# Substitutions in an antibody Fv modelled against an ArsR-type domain protein

The target is an HTH arsR-type domain-containing protein from Formimonas warabiya.

Target sequence: MFASLGNQTRLHVVEFLSRGPASVREIAEGVGIKQSITSQHLAVLQHAGITVCRREGQQHYYSLRGPRIVQILQLAEEFYELNRENLNHLWEGESE

Starting Fv, numbered sequentially along each chain: VH: EVQLVESGGGLVRPGRSLRLSCTVSGFTFSFWAMSWVRQAPGKGLEWISFINPIALGGTKEYAASVKGRFTISRDDSKNIAYLQMNSLKTEDTAVYYCTRTSITVNEGRYYYTANVWGQGTTVTVSS VL: DIQMTQSPSSLSASVGDRVTITCRTSQDIGDGLAWYQQKPGKAPKLLIFDASSLRTGVPSRFSGSGSGTVFTLTISSLQPEDFAAYYCQQTYSFPYTFGQGTRLEIK

Backbone model:
Amino acid sequence: MFASLGNQTRLHVVEFLSRGPASVREIAEGVGIKQSITSQHLAVLQHAGITVCRREGQQHYYSLRGPRIVQILQLAEEFYELNRENLNHLWEGESE
Amino acid sequence: EVQLVESGGGLVRPGRSLRLSCTVSGFTFSFWAMSWVRQAPGKGLEWISFINPIALGGTKEYAASVKGRFTISRDDSKNIAYLQMNSLKTEDTAVYYCTRTSITVNEGRYYYTANVWGQGTTVTVSS
Amino acid sequence: DIQMTQSPSSLSASVGDRVTITCRTSQDIGDGLAWYQQKPGKAPKLLIFDASSLRTGVPSRFSGSGSGTVFTLTISSLQPEDFAAYYCQQTYSFPYTFGQGTRLEIK
């Protein structure tokens, strides 16, 4: 799981999917990468249990698997917020 | 820096409508649920409504005191949450807070906690 | 709706005191309880979630305990900045009701 989130492009794919289900084409356009590369990243994410795929006719739509992934994203963001505050504390006298 | 800024409060007559906005910055809005909580003058806190992330279906819930009159919504592309308040009553007079609401999952149950709060916007409903 | 009753409604204490505030619920809510601090004219801040989990950045003198129907917030050594109102909230099922509040005043 964590290794699958250790790639900046895959994190961008996850962020894009947090806004709703999307096809490979929509993800590729939204993230700014080729469809073949997008499919490779989605395969990694699906194998790690982060995303699920739903078939609708000839189209495949991807979404975040469920609330535990959302919870993980929230915790990671909060941890980043704490680290930023710690850095500001170490740099006393600088405004933020 | 995480910020939530409410706007749209004011003085309004009973029966009228008002829309509150909550503009967020400094975090990834689409990851979080959002809630509205109000506090009447000199009173305690009252939970009003929440909306889930779109990734979890964007589901909404309302307190009985406002259900059918108030509508929560979100626009993740603009980083704004809204509270549309129709058929306002004098009992709706309060400071209205928006909150960034965290989700905890335990044994299939969702728990919602107001993680970060805005400073509030005042709504006064009087003749 | 789940009723939330805080005791005491108000409390006077001195800097350095140990303070305990109790929240009782009308039904078993497991660990689904949060505690908030609100200073006059300010928005509330989250202190504790899931009954006993301290939010990152909250001082360790704050602690929460309890499960089911009785919960406590404890301040082990009261500081001047701790004089405020305190609210519990059940996070178990909507509507996510708050307690009526406890006002903590300087003695």

All structures and effects described here come from computation, and none has been measured experimentally.

## VL D31T

VL Asp31, in CDR-L1, has no persistent contact with the target. With threonine in its place, predicted binding is essentially unchanged. Thr31 makes no lasting contact either, which probably explains the neutrality. The starting design remains the current lead.

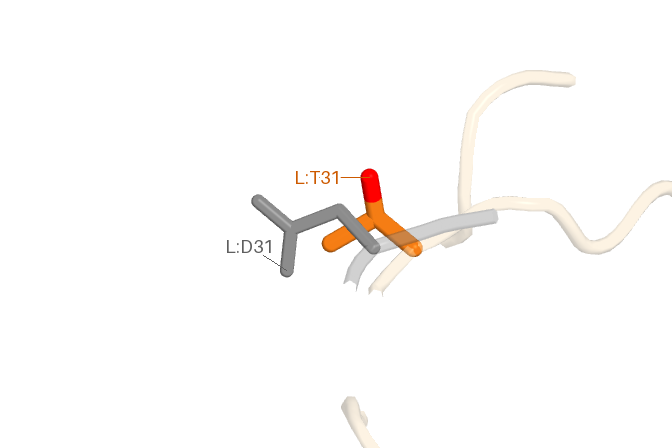
VL D31T has no target residue near enough to draw; close-ups show old side chains in gray, new ones in orange and target residues in blue. In every panel, a dashed line is a polar contact in that particular model; the text follows the consensus of the predictions, so the two can differ.

## VH F31S

VH Phe31, in CDR-H1, rests against target Glu15, Ser18 and Leu73, and its backbone hydrogen-bonds to Gln74. Predicted affinity falls sharply with serine. The mutant cannot be placed reliably on the target, plausibly because a small polar side chain leaves this helical surface uncovered.

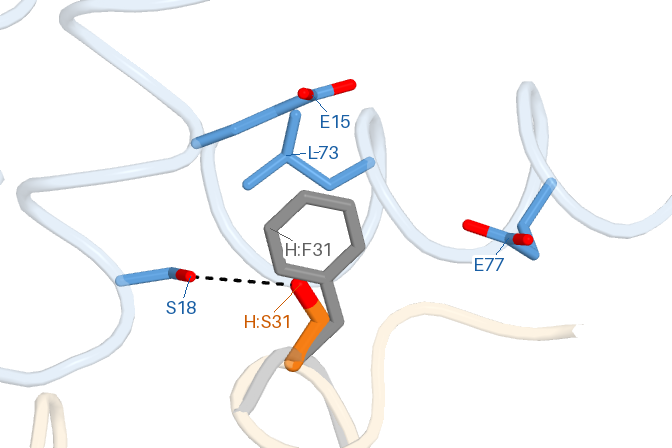
VH F31S with target Glu15, Ser18, Leu73 and Glu77.

## VH F31P

Proline replaces the same phenyl side chain, and the predicted effect is strongly negative. No dependable binding mode emerges. Proline lacks the reach of phenylalanine and also constrains the backbone, which may disturb the bond to target Gln74.

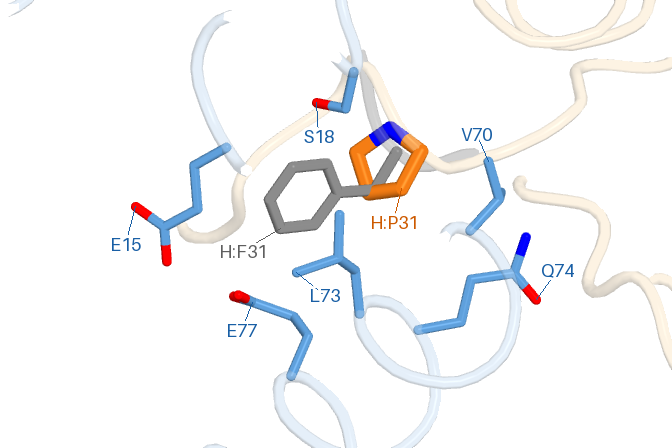
VH F31P with target Glu15, Ser18, Val70, Leu73, Gln74 and Glu77.

## VH F31M

Methionine puts a flexible hydrophobic chain where VH Phe31 meets target Leu73. Predicted binding is reduced, though less than with serine or proline, and the placement is again uncertain. Hydrophobic bulk appears to replace the ring only in part.

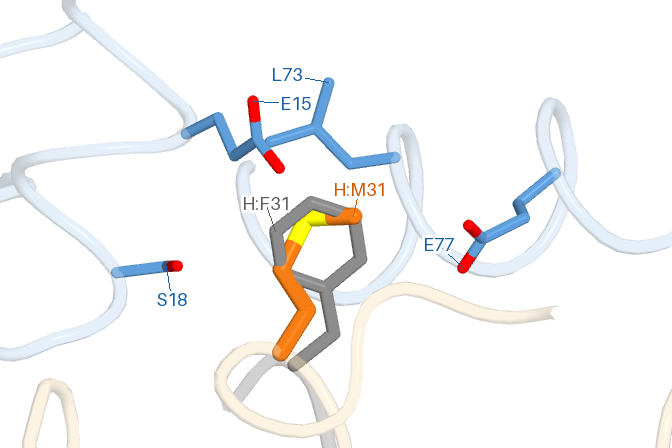
VH F31M with target Glu15, Ser18, Leu73 and Glu77.

## VH R100H

VH Arg100, in CDR-H3, forms a salt bridge with target Glu81. Histidine is predicted to be highly deleterious and leaves the complex poorly defined. Shorter and mostly uncharged, it is unlikely to sustain the ion pair.

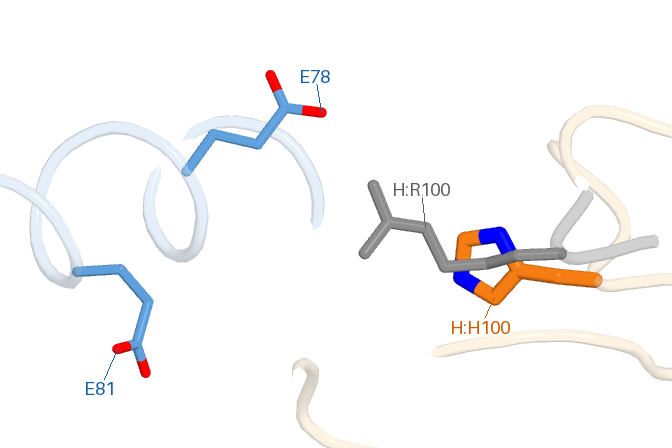
VH R100H with target Glu78 and Glu81.

## VH T101D and Y110E

Both substitutions add an acid to CDR-H3, where VH Thr101 grazes target Gln74 and VH Tyr110 lies against Pro67. Predicted binding is improved, and this mutant becomes the current lead, carrying both substitutions forward. Asp101 and Glu110 keep their predecessors' contacts, while VH Ile103 gains packing against target Pro67, Val70 and Gln71. The loop may be better seated, but the benefit cannot be assigned to either substitution alone.

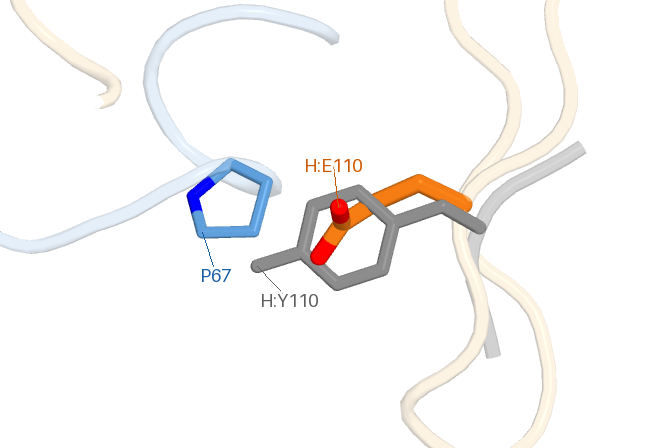
VH Y110E with target Pro67.

## VH R100G

Glycine removes the VH arginine side chain that pairs with target Glu81. Predicted affinity falls steeply, and no reliable complex is obtained. Together with the histidine mutant, this suggests a need for a long, positively charged side chain.

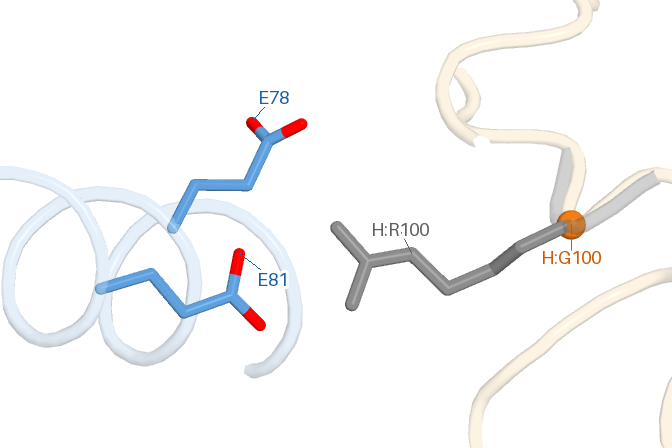
VH R100G, overlaid on the earlier design's pose, with target Glu78 and Glu81.

## VH L56W and I103N

VH Leu56, in CDR-H2, contacts target Gly66, Pro67 and Val70. VH Ile103 sits against Pro67, Val70, Gln71 and Gln74, with a backbone hydrogen bond to the last. Predicted binding is greatly reduced, and the binding mode is unresolved. Tryptophan may crowd this shared nonpolar patch, or asparagine may be too polar for it.

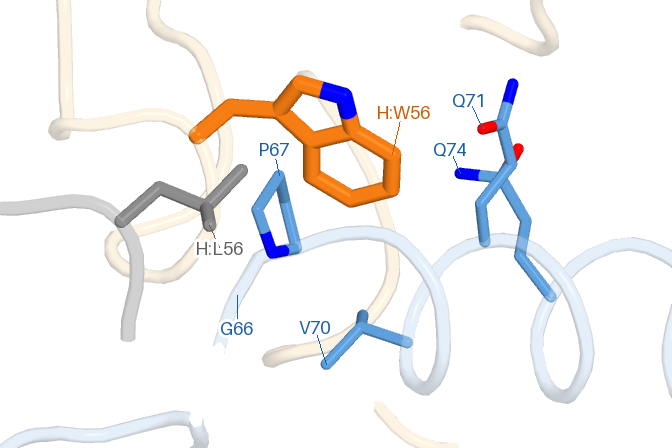
VH L56W with target Gly66, Pro67, Val70, Gln71 and Gln74.

## VH W32Q and T104Q

VH Trp32, in CDR-H1, leans on target Gln74 and hydrogen-bonds to Glu77, whereas VH Thr104, in CDR-H3, only skims Gln71. The predicted effect of the paired glutamines is strongly negative, with no trustworthy placement. Loss of the indole, which both packs and donates a hydrogen bond, is the likelier cause, although it is not tested alone.

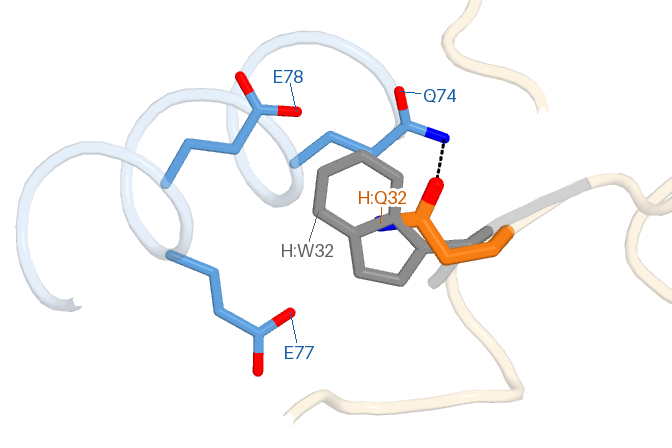
VH W32Q with target Gln74, Glu77 and Glu78.

## VH D101R and V105A

VH Asp101 lies at the margin of target Gln74. VH Val105, also in CDR-H3, contacts Pro67 and Arg68 and bonds to Gln71 through its backbone. Predicted affinity falls markedly, and the mutant's orientation is uncertain. The charge reversal could unsettle the loop, while alanine offers less packing surface; either may be responsible.

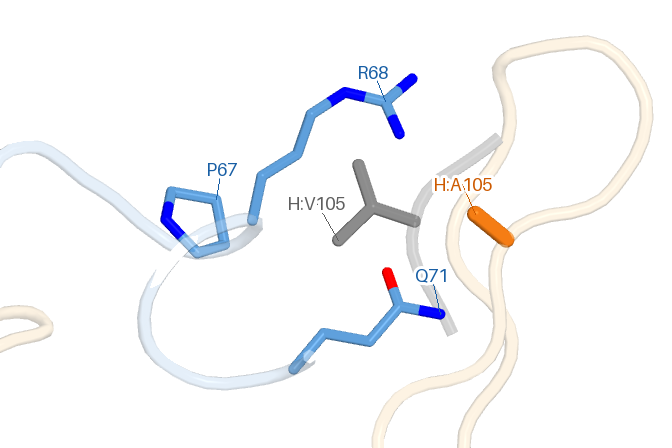
VH V105A, overlaid on the earlier design's pose, with target Pro67, Arg68 and Gln71.

## VH F31I

A branched aliphatic chain replaces the VH ring that spans target Glu15, Ser18 and Leu73. The substitution is predicted to be deleterious. Ile31 contacts Leu73 and Gln74 and keeps the backbone bond, but no longer reaches Glu15 or Ser18. VH Ser30 gains contact with target Arg19, while VH Ala55 loses its backbone bond to Ser18. Isoleucine seems to cover only one side of the site.

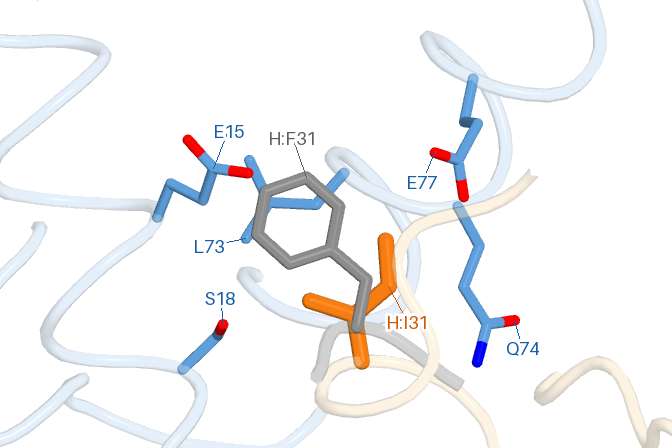
VH F31I with target Glu15, Ser18, Leu73, Gln74 and Glu77.

## VH F31W and A55V

This mutant enlarges two neighbours of target Ser18: VH Phe31, and VH Ala55 of CDR-H2, which touches the serine and shares a backbone hydrogen bond with it. Predicted binding is reduced.

Trp31 hydrogen-bonds to Ser18, keeps the Gln74 bond and contacts Ser18, Leu73 and Glu77, but not Glu15. Val55 reaches target Leu64 but lacks the backbone bond. VH Thr28, Ser30 and Ile54 lose their packing on target Glu15, Ser18 and Arg19, respectively, suggesting that the combined bulk displaces both loops.

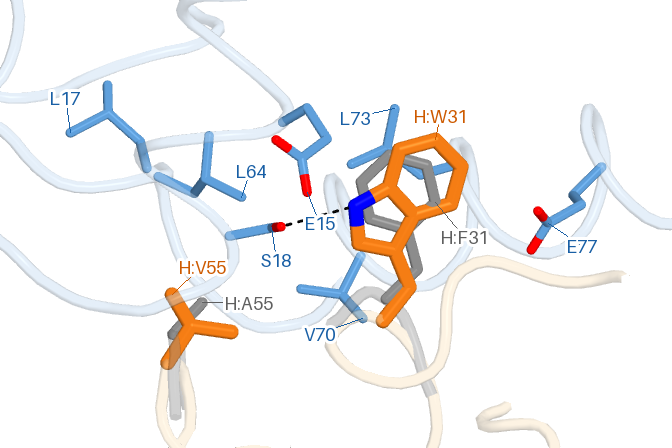
VH F31W and A55V with target Glu15, Leu17, Ser18, Leu64, Val70, Leu73 and Glu77.

## VH I54G

VH Ile54, in CDR-H2, rests on target Arg19. With glycine, predicted affinity rises, and the substitution is added to the current lead. Gly54 only brushes the target from Ser18 to Pro21. VH Ala55 gains contact with target Leu64, while VH Leu56 loses contact with Gly66. A smaller, more flexible residue may let the loop settle more favorably.

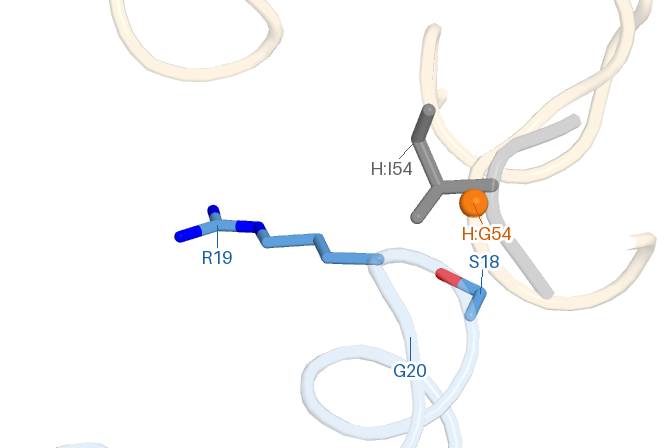
VH I54G with target Ser18, Arg19 and Gly20.

## VH S30I and F31A

VH Ser30, in CDR-H1, touches and hydrogen-bonds to target Ser18, next to the surface covered by VH Phe31. This pair of substitutions is predicted to be highly deleterious. Ile30 still touches Ser18 but cannot make the side-chain bond, Ala31 retains only its backbone bond to Gln74, and VH Ala55 leaves target Leu64. Losing the ring could suffice, given the serine mutant, so the share of S30I is unclear.

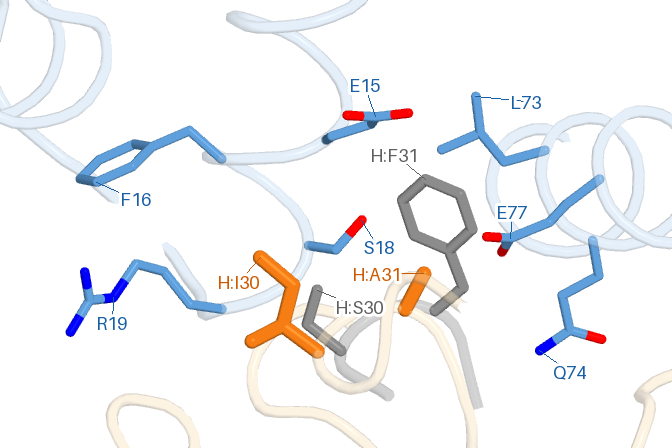
VH F31A and S30I with target Glu15, Phe16, Ser18, Arg19, Leu73, Gln74 and Glu77.

## VH W32S and T104Y

VH Trp32 engages target Gln74 and Glu77, and VH Thr104 is peripheral to Gln71. Exchanging them for serine and tyrosine greatly reduces predicted binding. Ser32 hydrogen-bonds to Gln74 but loses the packing and the Glu77 bond, Tyr104 stays peripheral, and VH Ile103 leaves target Val70. A new salt bridge from VH Arg100 and a hydrogen bond from VH Ser102, both to target Glu78, apparently do not compensate. The indole is again implicated but not isolated.

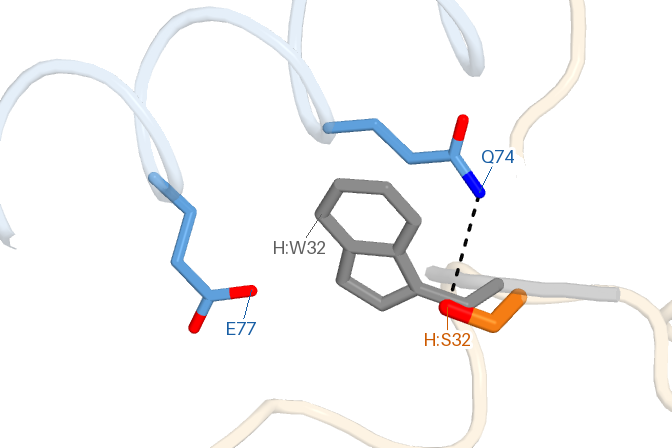
VH W32S with target Gln74 and Glu77.

## VH G26R and F27E

In CDR-H1, VH Gly26 lightly contacts target Glu81 and Arg84, and VH Phe27 grazes Glu77 and Glu81. The predicted effect is negative. Arg26 forms a salt bridge with Glu81 but approaches the like-charged Arg84, and Glu27 has no stable partner on the target. VH Val2 loses Glu81, and VH Arg100 switches from Glu81 to Glu78. The new ion pair thus seems to displace existing contacts, and losing Phe27 may also weaken the loop's fold.

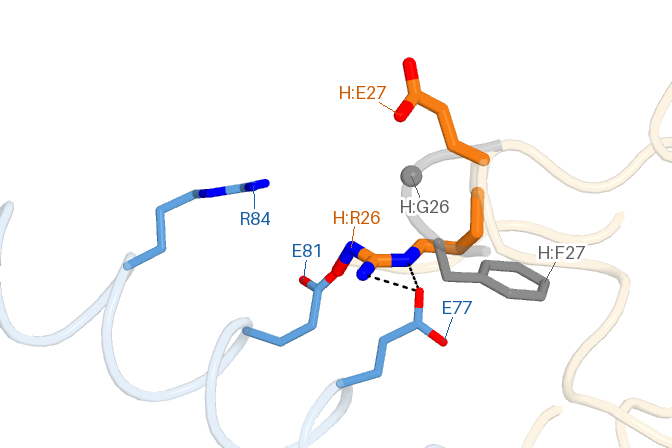
VH G26R and F27E with target Glu77, Glu81 and Arg84.

## VH S30Y and I103T

VH Ser30 hydrogen-bonds to target Ser18, while VH Ile103 covers Pro67, Val70 and Gln71 and bonds to Gln74 through its backbone. Predicted affinity falls heavily, and no convincing complex forms in the model. Tyrosine may be too large beside Ser18, or threonine too small and polar for the Pro67 patch.

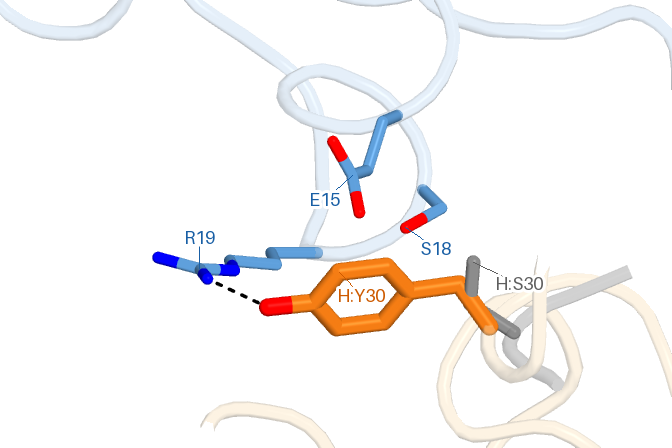
VH S30Y with target Glu15, Ser18 and Arg19.

## Final design

The best design carries VH I54G, T101D and Y110E. Its predicted binding is greatly improved over the start, and its modelled interface is of moderate confidence.

Final sequence: VH: EVQLVESGGGLVRPGRSLRLSCTVSGFTFSFWAMSWVRQAPGKGLEWISFINPGALGGTKEYAASVKGRFTISRDDSKNIAYLQMNSLKTEDTAVYYCTRDSITVNEGREYYTANVWGQGTTVTVSS VL: DIQMTQSPSSLSASVGDRVTITCRTSQDIGDGLAWYQQKPGKAPKLLIFDASSLRTGVPSRFSGSGSGTVFTLTISSLQPEDFAAYYCQQTYSFPYTFGQGTRLEIK

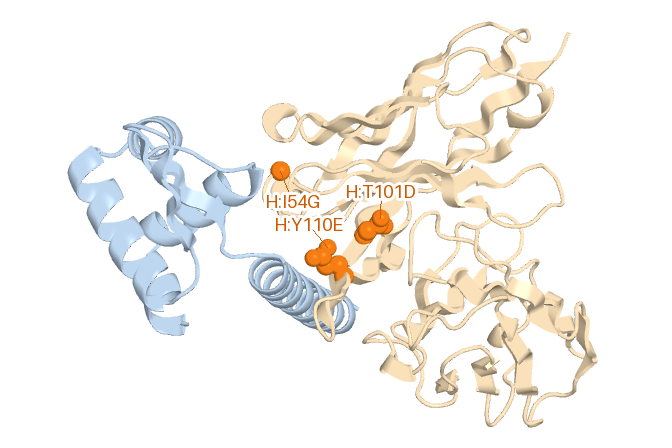
The final complex, with the target in pale blue, the Fv in pale orange and side chains that differ from the start as orange spheres.

## What the target wants from a binder

The predictions most clearly favor phenylalanine at VH 31, spanning target Glu15, Ser18 and Leu73, and arginine at VH 100, paired with target Glu81. Glycine is preferred to isoleucine at VH 54, and the acids at VH 101 and 110 are favorable as a pair.

Evidence from double mutants, which is less direct, favors VH Trp32 against target Gln74 and Glu77, and small VH Ser30 and Ala55 beside target Ser18. It also favors aliphatic VH Leu56, Ile103 and Val105 around target Pro67. The modelled bonds from VH Thr28 to target Glu77, and from VH Asn115 and VL Arg55 to target Glu78, remain untested.

The predictions argue against replacing the CDR-H1 aromatics, crowding target Ser18, making VH 103 polar or adding a charge that competes with VH Arg100 for target Glu81.